Researcher: This nanobody covers a patch of strands, loops and helices on starch synthase from the Bacteroidota/Chlorobiota group.

The target is: MRVLFVAGEVAPFSETTPTSQVLRTLPEALQEHKEVEPRILMPRYGVVSERRNRLHEVIRLSGAEIEAGSAKDTLKVKVASIPGIRLQVYFMDSVHFFKRKGLHADRRTGADFADNPARALFFARAAFSTVENLGWRPDVVHAAGWISAFVPHVLHMELGENELFAGVRTVFTPDGPDGYVHEVTEAEVQELGLPADMAGQTMRQIGLSTANAAAYATPDAPADGEPDGPQLGDDPEALADIAAELYASLDPALAA

The starting binder is: EVQLVESGGGLVQPGGSLTLSCAASGFTFSDYLMAWYRQAPGKKRELVAFILPDGIADYMDSVKGRFTISRDNAKNSVYLQMNSLRAEDTAVYYCAADDSGPSKLSWGQGTLVTVSS

Folding the sequences together gives this model.
Amino acid sequence: MRVLFVAGEVAPFSETTPTSQVLRTLPEALQEHKEVEPRILMPRYGVVSERRNRLHEVIRLSGAEIEAGSAKDTLKVKVASIPGIRLQVYFMDSVHFFKRKGLHADRRTGADFADNPARALFFARAAFSTVENLGWRPDVVHAAGWISAFVPHVLHMELGENELFAGVRTVFTPDGPDGYVHEVTEAEVQELGLPADMAGQTMRQIGLSTANAAAYATPDAPADGEPDGPQLGDDPEALADIAAELYASLDPALAA
Amino acid sequence: EVQLVESGGGLVQPGGSLTLSCAASGFTFSDYLMAWYRQAPGKKRELVAFILPDGIADYMDSVKGRFTISRDNAKNSVYLQMNSLRAEDTAVYYCAADDSGPSKLSWGQGTLVTVSS
């Protein structure tokens, strides 16, 4: 089984949310304890030092022009190993969308970036552009965090006629109760070419409502009206068992 | 000056094996991601595999499980073990250093691999 993790944060590269620890632990545990081949993508935020983390550009995976609303930029794909384990992270690098001093907010002023929905749409499109260039078809896409909230939408609605991604299933894991909250506006929906019914929804709500399934990083839990889903804790073997069972339940043909 | 010299290409039958080698000089080899690319007649040059300085590797899906990339930092060399070769693997194979520096400017001459009965 092939699982693509599209994550806002992966420890130790970025670790401000519980999902960052889940995304450090779960792919390794699946690779060790299950017949799962993981791949991991995250943004190269400007605060993620290329030199300190020994990021290496893969030039042939770089160069795609990706639009999000009225803005576009050239994607660069960079790779680093996760310290202490035999897994790597593919970094979606963009000067326009990600080269900033902060994740969702400017570190100096504390103000949220006004274009965070555009950054999320860019990230989702960058993720699938990279995977397509690798020629690697995932069976499941597991998106985590606010910046990944448009990943299920892009896969199901924008890439619905792409044969490489036919039948691919999605899971969404939100940042948790203390995470970044943004309610998408009518103006943002129109600018980004998103479905009108996304207006008035938070990034959390969009990710949960557009994915095939949900999973929650402890201590997060579904709120009233949110889809039920398993808890993703900190024990590696239990985490792998829970996630593998979830992935198998999405499509009986994926059950090994 | 950066130099990359590929060798080990040749004619092989389907199902056969070859080992390609690339000798590198003119840069700090152990700091760089190394890669193999290939170009079939009339097609664009495509990535085959890459390997990080610490030996962690990844592959295009069409070769995964059949090809193994490796490196020897002491010998400034990168290798591609090709097993279960198929006719569609016929191409000129190129070594590259792919770390925003010399990889922009530095391809070897290539080594031809022909898979034919």
């Amino acid at each position: 089984m092939r699982v693509l993790f599209v994550a806002g944060e992966v420890a130790p590269f970025s670790e401000t949310t519980p999902t960052s620890q889940v995304l450090r632990t779960l792919p390794e545990a699946l690779q060790e304890h299950k017949e799962v081949e993981p791949r991991i993508l995250m943004p190269r935020y400007g605060v993620v030092s290329e030199r300190r983390n020994r990021l290496h550009e893969v030039i042939r995976l770089s160069g795609a022009e990706i639009e999000a609303g009225s803005a576009k930029d050239t994607l660069k794909v960079k790779v680093a190993s996760i310290p202490g384990i035999r897994l790597q992270v593919y970094f979606m690098d963009s000067v326009h969308f990600f080269k900033r001093k902060g994740l969702h907010a400017d570190r100096r002023t504390g103000a949220d970036f006004a274009d965070n929905p555009a950054r999320a749409l860019f990230f989702a499109r960058a993720a699938f552009s990279t995977v397509e260039n690798l020629g690697w078809r995932p069976d499941v896409v597991h998106a985590a965090g606010w910046i990944s909230a448009f990943v299920p939408h892009v896969l199901h609605m924008e890439l619905g006629e792409n044969e490489l991604f036919a039948g691919v299933r999605t899971v969404f894991t939100p940042d948790g109760p203390d995470g970044y909250v943004h309610e998408v506006t009518e103006a943002e929906v129109q600018e980004l070419g998103l479905p009108a019914d996304m207006a008035g929804q938070t990034m959390r709500q969009i990710g949960l409502s557009t994915a095939n399934a949900a999973a929650y990083a402890t201590p997060d839990a579904p709120a009233d009206g949110e889809p039920d889903g398993p808890q993703l804790g900190d024990d590696p073997e239990a985490l792998a068992d829970i996630a593998a069972e979830l992935y198998a339940s999405l499509d009986p043909a994926l059950a090994a | 000056e950066v130099q990359l010299v590929e060798s080990g290409g040749g004619l092989v039958q389907p199902g056969g094996s070859l080992t390609l080698s690339c000798a590198a000089s003119g840069f700090t080899f152990s700091d760089y991601l190394m890669a193999w690319y290939r170009q079939a007649p009339g097609k664009k040059r495509e990535l085959v595999a890459f390997i990080l300085p610490d030996g962690i590797a990844d592959y295009m899906d069409s070769v995964k499980g059949r090809f193994t990339i490796s490196r020897d930092n002491a010998k400034n060399s990168v290798y591609l073990q090709m097993n279960s070769l198929r006719a569609e693997d016929t191409a000129v194979y190129y070594c590259a250093a792919d770390d925003s520096g010399p990889s922009k400017l530095s391809w070897g001459q290539g080594t031809l691999v022909t898979v034919s009965s």

Modeller: The structures and binding effects alike are computed, and only experiments could confirm them. Numbering runs sequentially along each chain. Every swap is in the binder, and each mutant is compared with the parent sequence, the best design so far.

Researcher: What do I56G and D98Q do together? Ile56 in CDR2 rests against target Arg86, while Asp98 in CDR3 only grazes target Glu57, Val58 and Ile59.

Modeller: The modelled interface improves greatly, and both swaps enter the parent sequence. Gln98 hydrogen-bonds to the target's Glu57 backbone and meets Ile59, while Gly56 skims its Ser81 and Gln88. Binder Asp31 gains bonds to target Arg54 and His56. Glutamine's longer reach may help, but neither swap is isolated.

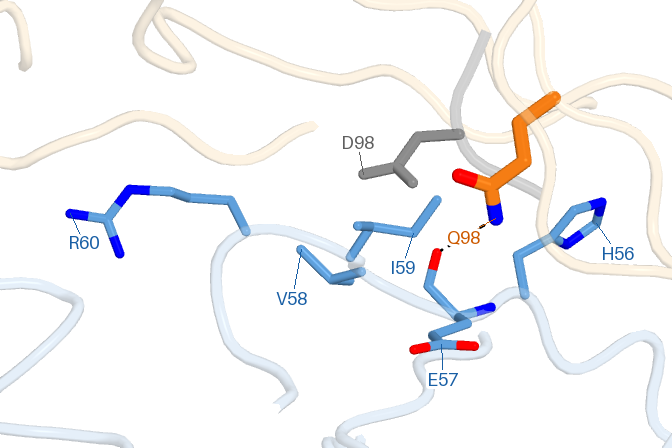
D98Q is shown near target His56 through Arg60, with the old side chain gray, the new one orange and target residues blue. Here and below, any dashes link polar atoms that lie close in one sampled model; the text counts only contacts that most of the models share.

Researcher: And L33Y with L52Q? Both leucines touch target His56, and Leu52 also covers its Val79, Ala80 and Ser81.

Modeller: This mutant is expected to be a much weaker binder. It has no reliable pose, so crowding at CDR1 position 33 and lost hydrophobic contact at 52 are only possibilities.

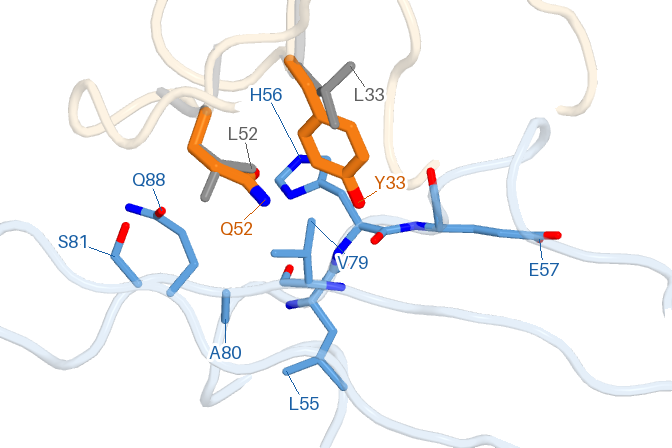
L52Q and L33Y are overlaid on the earlier pose near target His56, Val79, Ala80 and Ser81.

Researcher: What about F50M, D54V and S103V? Phe50 lies against target Val58, Val79 and Tyr90. Asp54 hydrogen-bonds to target Ser81, and Ser103 to target Glu57 while touching Ile59.

Modeller: The modelled interface deteriorates sharply, leaving no trustworthy placement. Losing an aromatic ring and polar side chains together may be too costly.

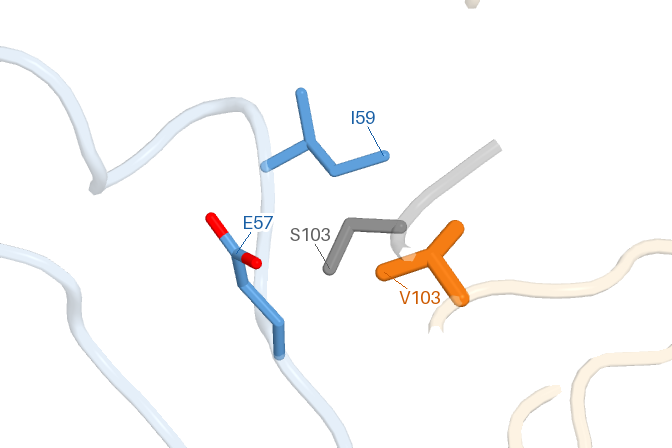
S103V is shown with target Glu57 and Ile59.

Researcher: Ser30 in CDR1 only brushes target Arg54. How does S30D fare?

Modeller: Predicted binding is essentially unchanged, so the parent sequence stays. Asp30 also just brushes that arginine, probably too loosely for the opposite charges to matter.

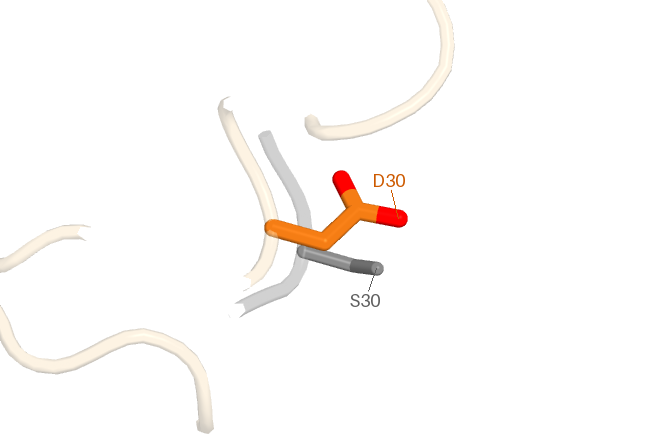
S30D is shown with no target residue close enough to draw.

Researcher: What of G56A, Q98D and S103G? Gly56 skims target Ser81 and Gln88, while Gln98 and Ser103 both engage target Glu57 and Ile59.

Modeller: A much weaker binder is expected. Ala56 settles against target Gln88, but Asp98 and Gly103 keep only faint contacts, and binder Asp31 loses its bonds. The shortened CDR3 side chains plausibly fall short of their partners.

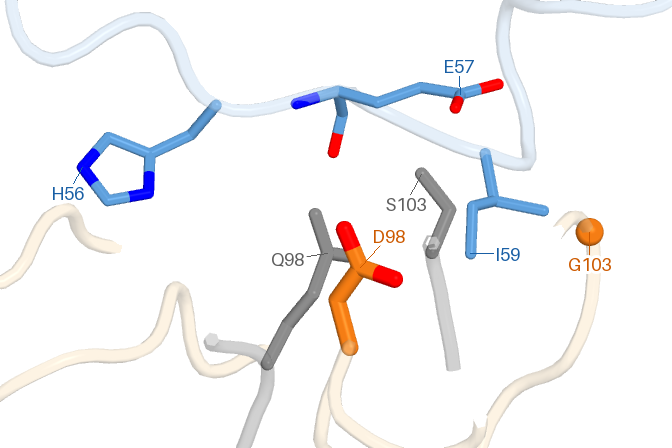
Q98D and S103G appear beside target His56, Glu57 and Ile59.

Researcher: Pro53 in CDR2 leans on target His56. What happens with P53L?

Modeller: The modelled interface deteriorates badly. Leu53 touches target Arg54 as well as His56, but binder Leu52 loses His56, and binder Ser103 loses target Glu57 and Ile59. The compact, rigid proline may help the loops seat together.

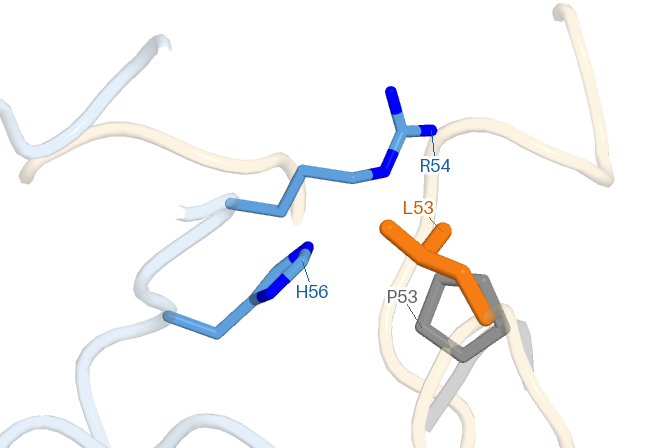
P53L is shown with target Arg54 and His56.

Researcher: And S103F alone, replacing the serine that hydrogen-bonds to target Glu57 and touches Ile59?

Modeller: It is expected to be a weaker binder. Phe103 finds no lasting contact, and binder Asp31 loses its backbone bond to target His56. A small hydroxyl-bearing side chain seems to suit this spot, consistent with the valine and glycine mutants.

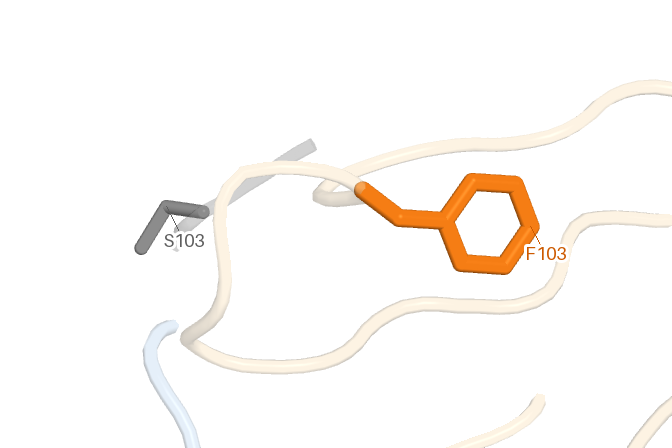
S103F is shown with the old binder overlaid on the new pose and no target residue near enough to draw.

Researcher: How about L52T, D54T and G56Q? Leu52 covers target His56 and Val79 through Ser81, Asp54 bonds to that serine, and Gly56 skims it and target Gln88.

Modeller: Here the modelled interface deteriorates severely. No dependable pose emerges, so contacts cannot explain it, though CDR2 may fit the target's strand less well.

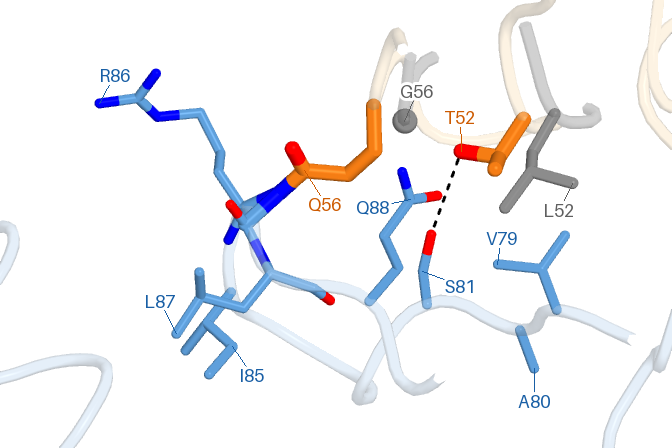
L52T and G56Q appear near target Val79, Ser81, Arg86 and Gln88.

Researcher: What does F50K do to the CDR2 contact with target Val58, Val79 and Tyr90?

Modeller: That swap alone is expected to make a far weaker binder, with no settled pose. Putting a charge where a ring covers hydrophobic side chains is probably costly.

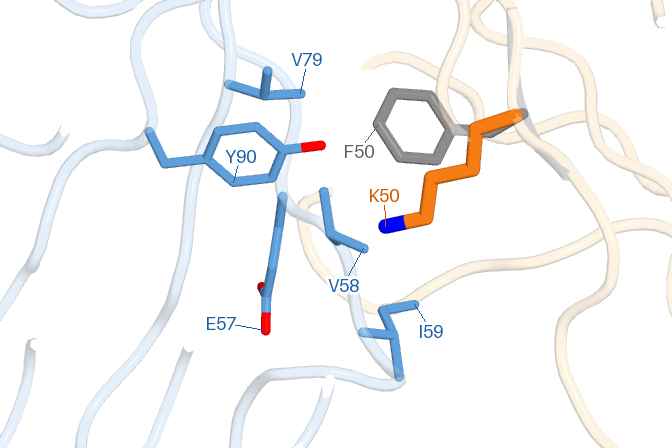
F50K is overlaid on the earlier pose near target Val58, Val79 and Tyr90.

Researcher: Pro102 in CDR3 has no consistent contact with the target. What about P102R?

Modeller: The modelled interface improves, and Arg102 joins the parent sequence. It has no consistent partner either, and binder Asp31 loses its salt bridge to target Arg54, so the contacts don't explain the gain.

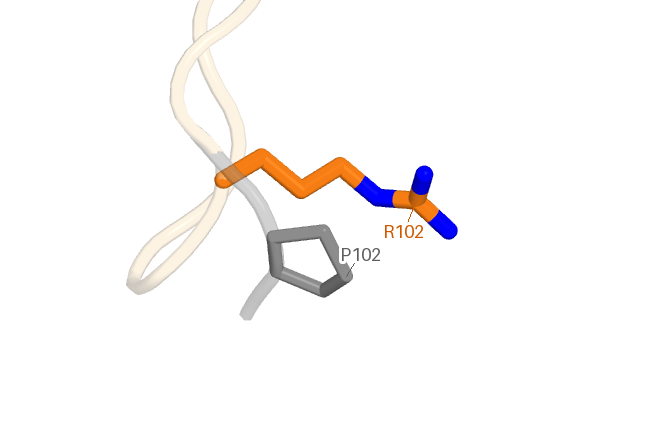
P102R is shown without target residues, none being close enough.

Researcher: And F50N, D54R and Q98L? Phe50 covers target Val58, Val79 and Tyr90, Asp54 bonds to target Ser81, and Gln98 engages target Glu57 and Ile59.

Modeller: This mutant is expected to be a far weaker binder and cannot be placed reliably. Losing the ring and the hydrogen-bonding groups could all contribute.

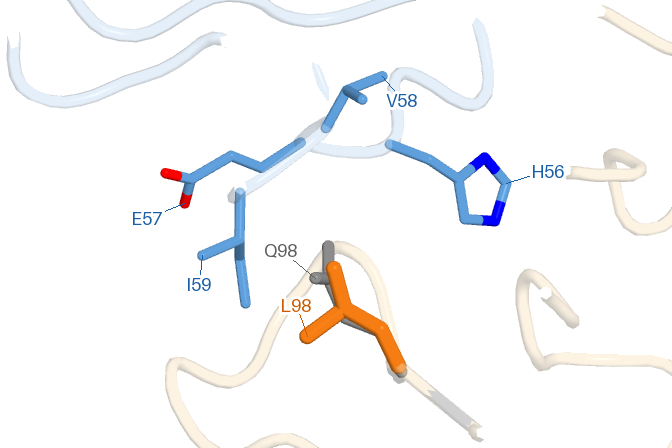
Q98L is overlaid on the earlier pose beside target His56 through Ile59.

Researcher: What if Q98L comes with A57P? Gln98 bonds to the target's Glu57 backbone and touches Ile59, while binder Ala57 grazes target Gln88.

Modeller: The modelled interface deteriorates. Leu98 touches the same target residues but cannot make the hydrogen bond, which may explain the decline. Pro57 still only grazes Gln88, though neighbouring CDR2 contacts shift.

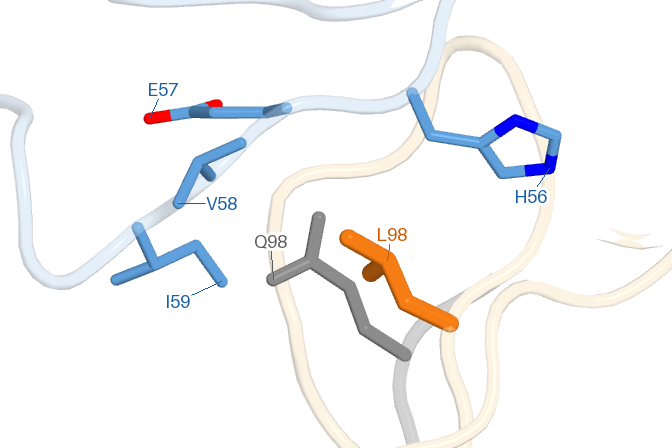
Q98L is shown with target His56 through Ile59.

Researcher: How do D31N, A57T and K104L fare? The old residues lightly touch target His56, Gln88 and Ile59, respectively.

Modeller: Together they are expected to give a much weaker binder. The new side chains remain peripheral, and framework Met60 loses target Leu134. Those changes hardly explain so large a drop.

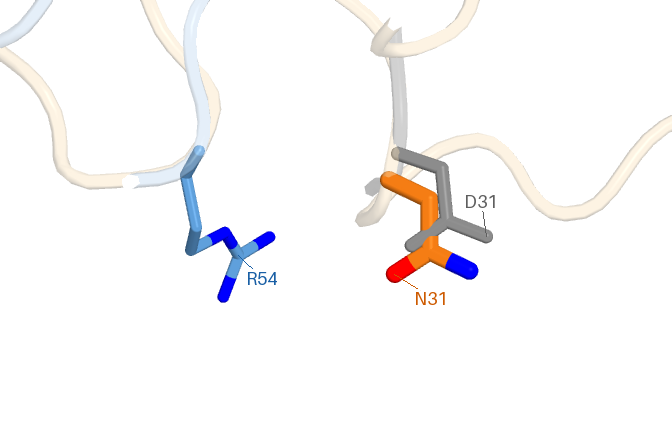
D31N appears beside target Arg54.

Researcher: What about L33T, Q98L and R102K? Leu33 meets target His56, Gln98 engages target Glu57 and Ile59, and Arg102 has no regular partner.

Modeller: The modelled interface deteriorates steeply, with no credible pose. Lost contact at 33 and lost hydrogen bonding at 98 are plausible causes, but the swaps cannot be separated.

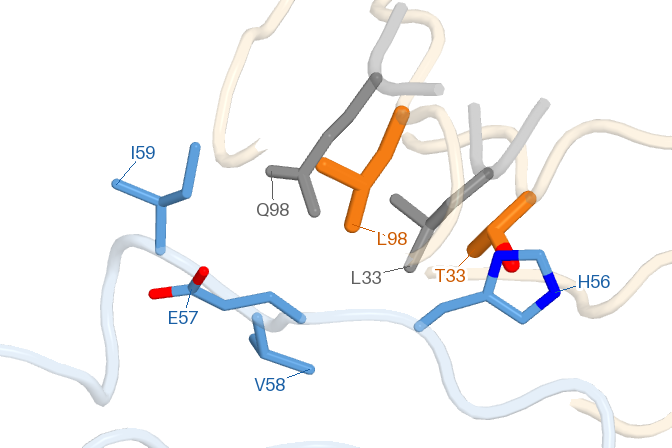
Q98L and L33T appear near target His56 through Ile59.

Researcher: And Q98E, G101K and L105I in CDR3? Gln98 bonds to the target's Glu57 backbone, it and Leu105 touch target Ile59, and Gly101 has no lasting contact.

Modeller: A stronger binder is expected, and all three swaps are kept. Glu98 hydrogen-bonds to the target's Ile59 backbone and, like Ile105, rests against that residue, while Lys101 finds no steady partner. Binder Ser100 now bonds to the target's Glu57 backbone, and binder Tyr37 meets target Arg60. This rearranged bonding may help, though no single swap earns the credit.

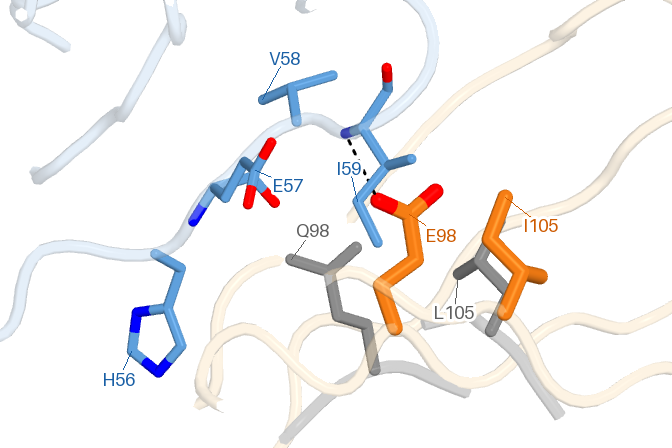
Q98E and L105I are shown with target His56 through Ile59.

Researcher: Which design is best overall?

Modeller: The one carrying I56G, D98E, G101K, P102R and L105I, which is expected to be a far stronger binder than the start: EVQLVESGGGLVQPGGSLTLSCAASGFTFSDYLMAWYRQAPGKKRELVAFILPDGGADYMDSVKGRFTISRDNAKNSVYLQMNSLRAEDTAVYYCAAEDSKRSKISWGQGTLVTVSS

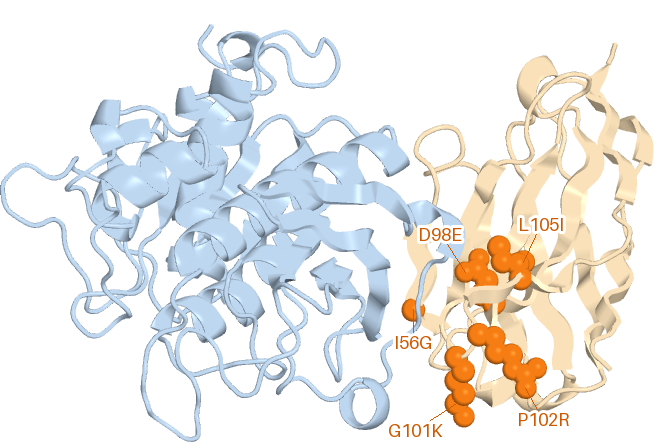
The whole complex shows the target in pale blue and the binder in pale orange, with side chains that differ from the start as orange spheres.

Researcher: So what does this target want from a binder?

Modeller: The predictions favor a hydrophobic centre: aromatic Phe50 against target Val58, Val79 and Tyr90, with binder Leu33, Leu52 and Pro53 around target His56. In CDR3 they favor a polar side chain at 98 long enough to reach the target's backbone, serine at 103 for target Glu57, and an aliphatic residue at 105 against target Ile59.

Binder Asp54 bonds to target Ser81, and binder Asp58, Asp61 and Lys64 pair with target Arg39, Arg2 and Glu37, respectively, though no mutant isolates their worth. The clearest things to avoid are lysine at 50, leucine at 53 and a bulky ring at 103. Aspartate or leucine at 98 also looks unfavorable, but only ever changes alongside other swaps.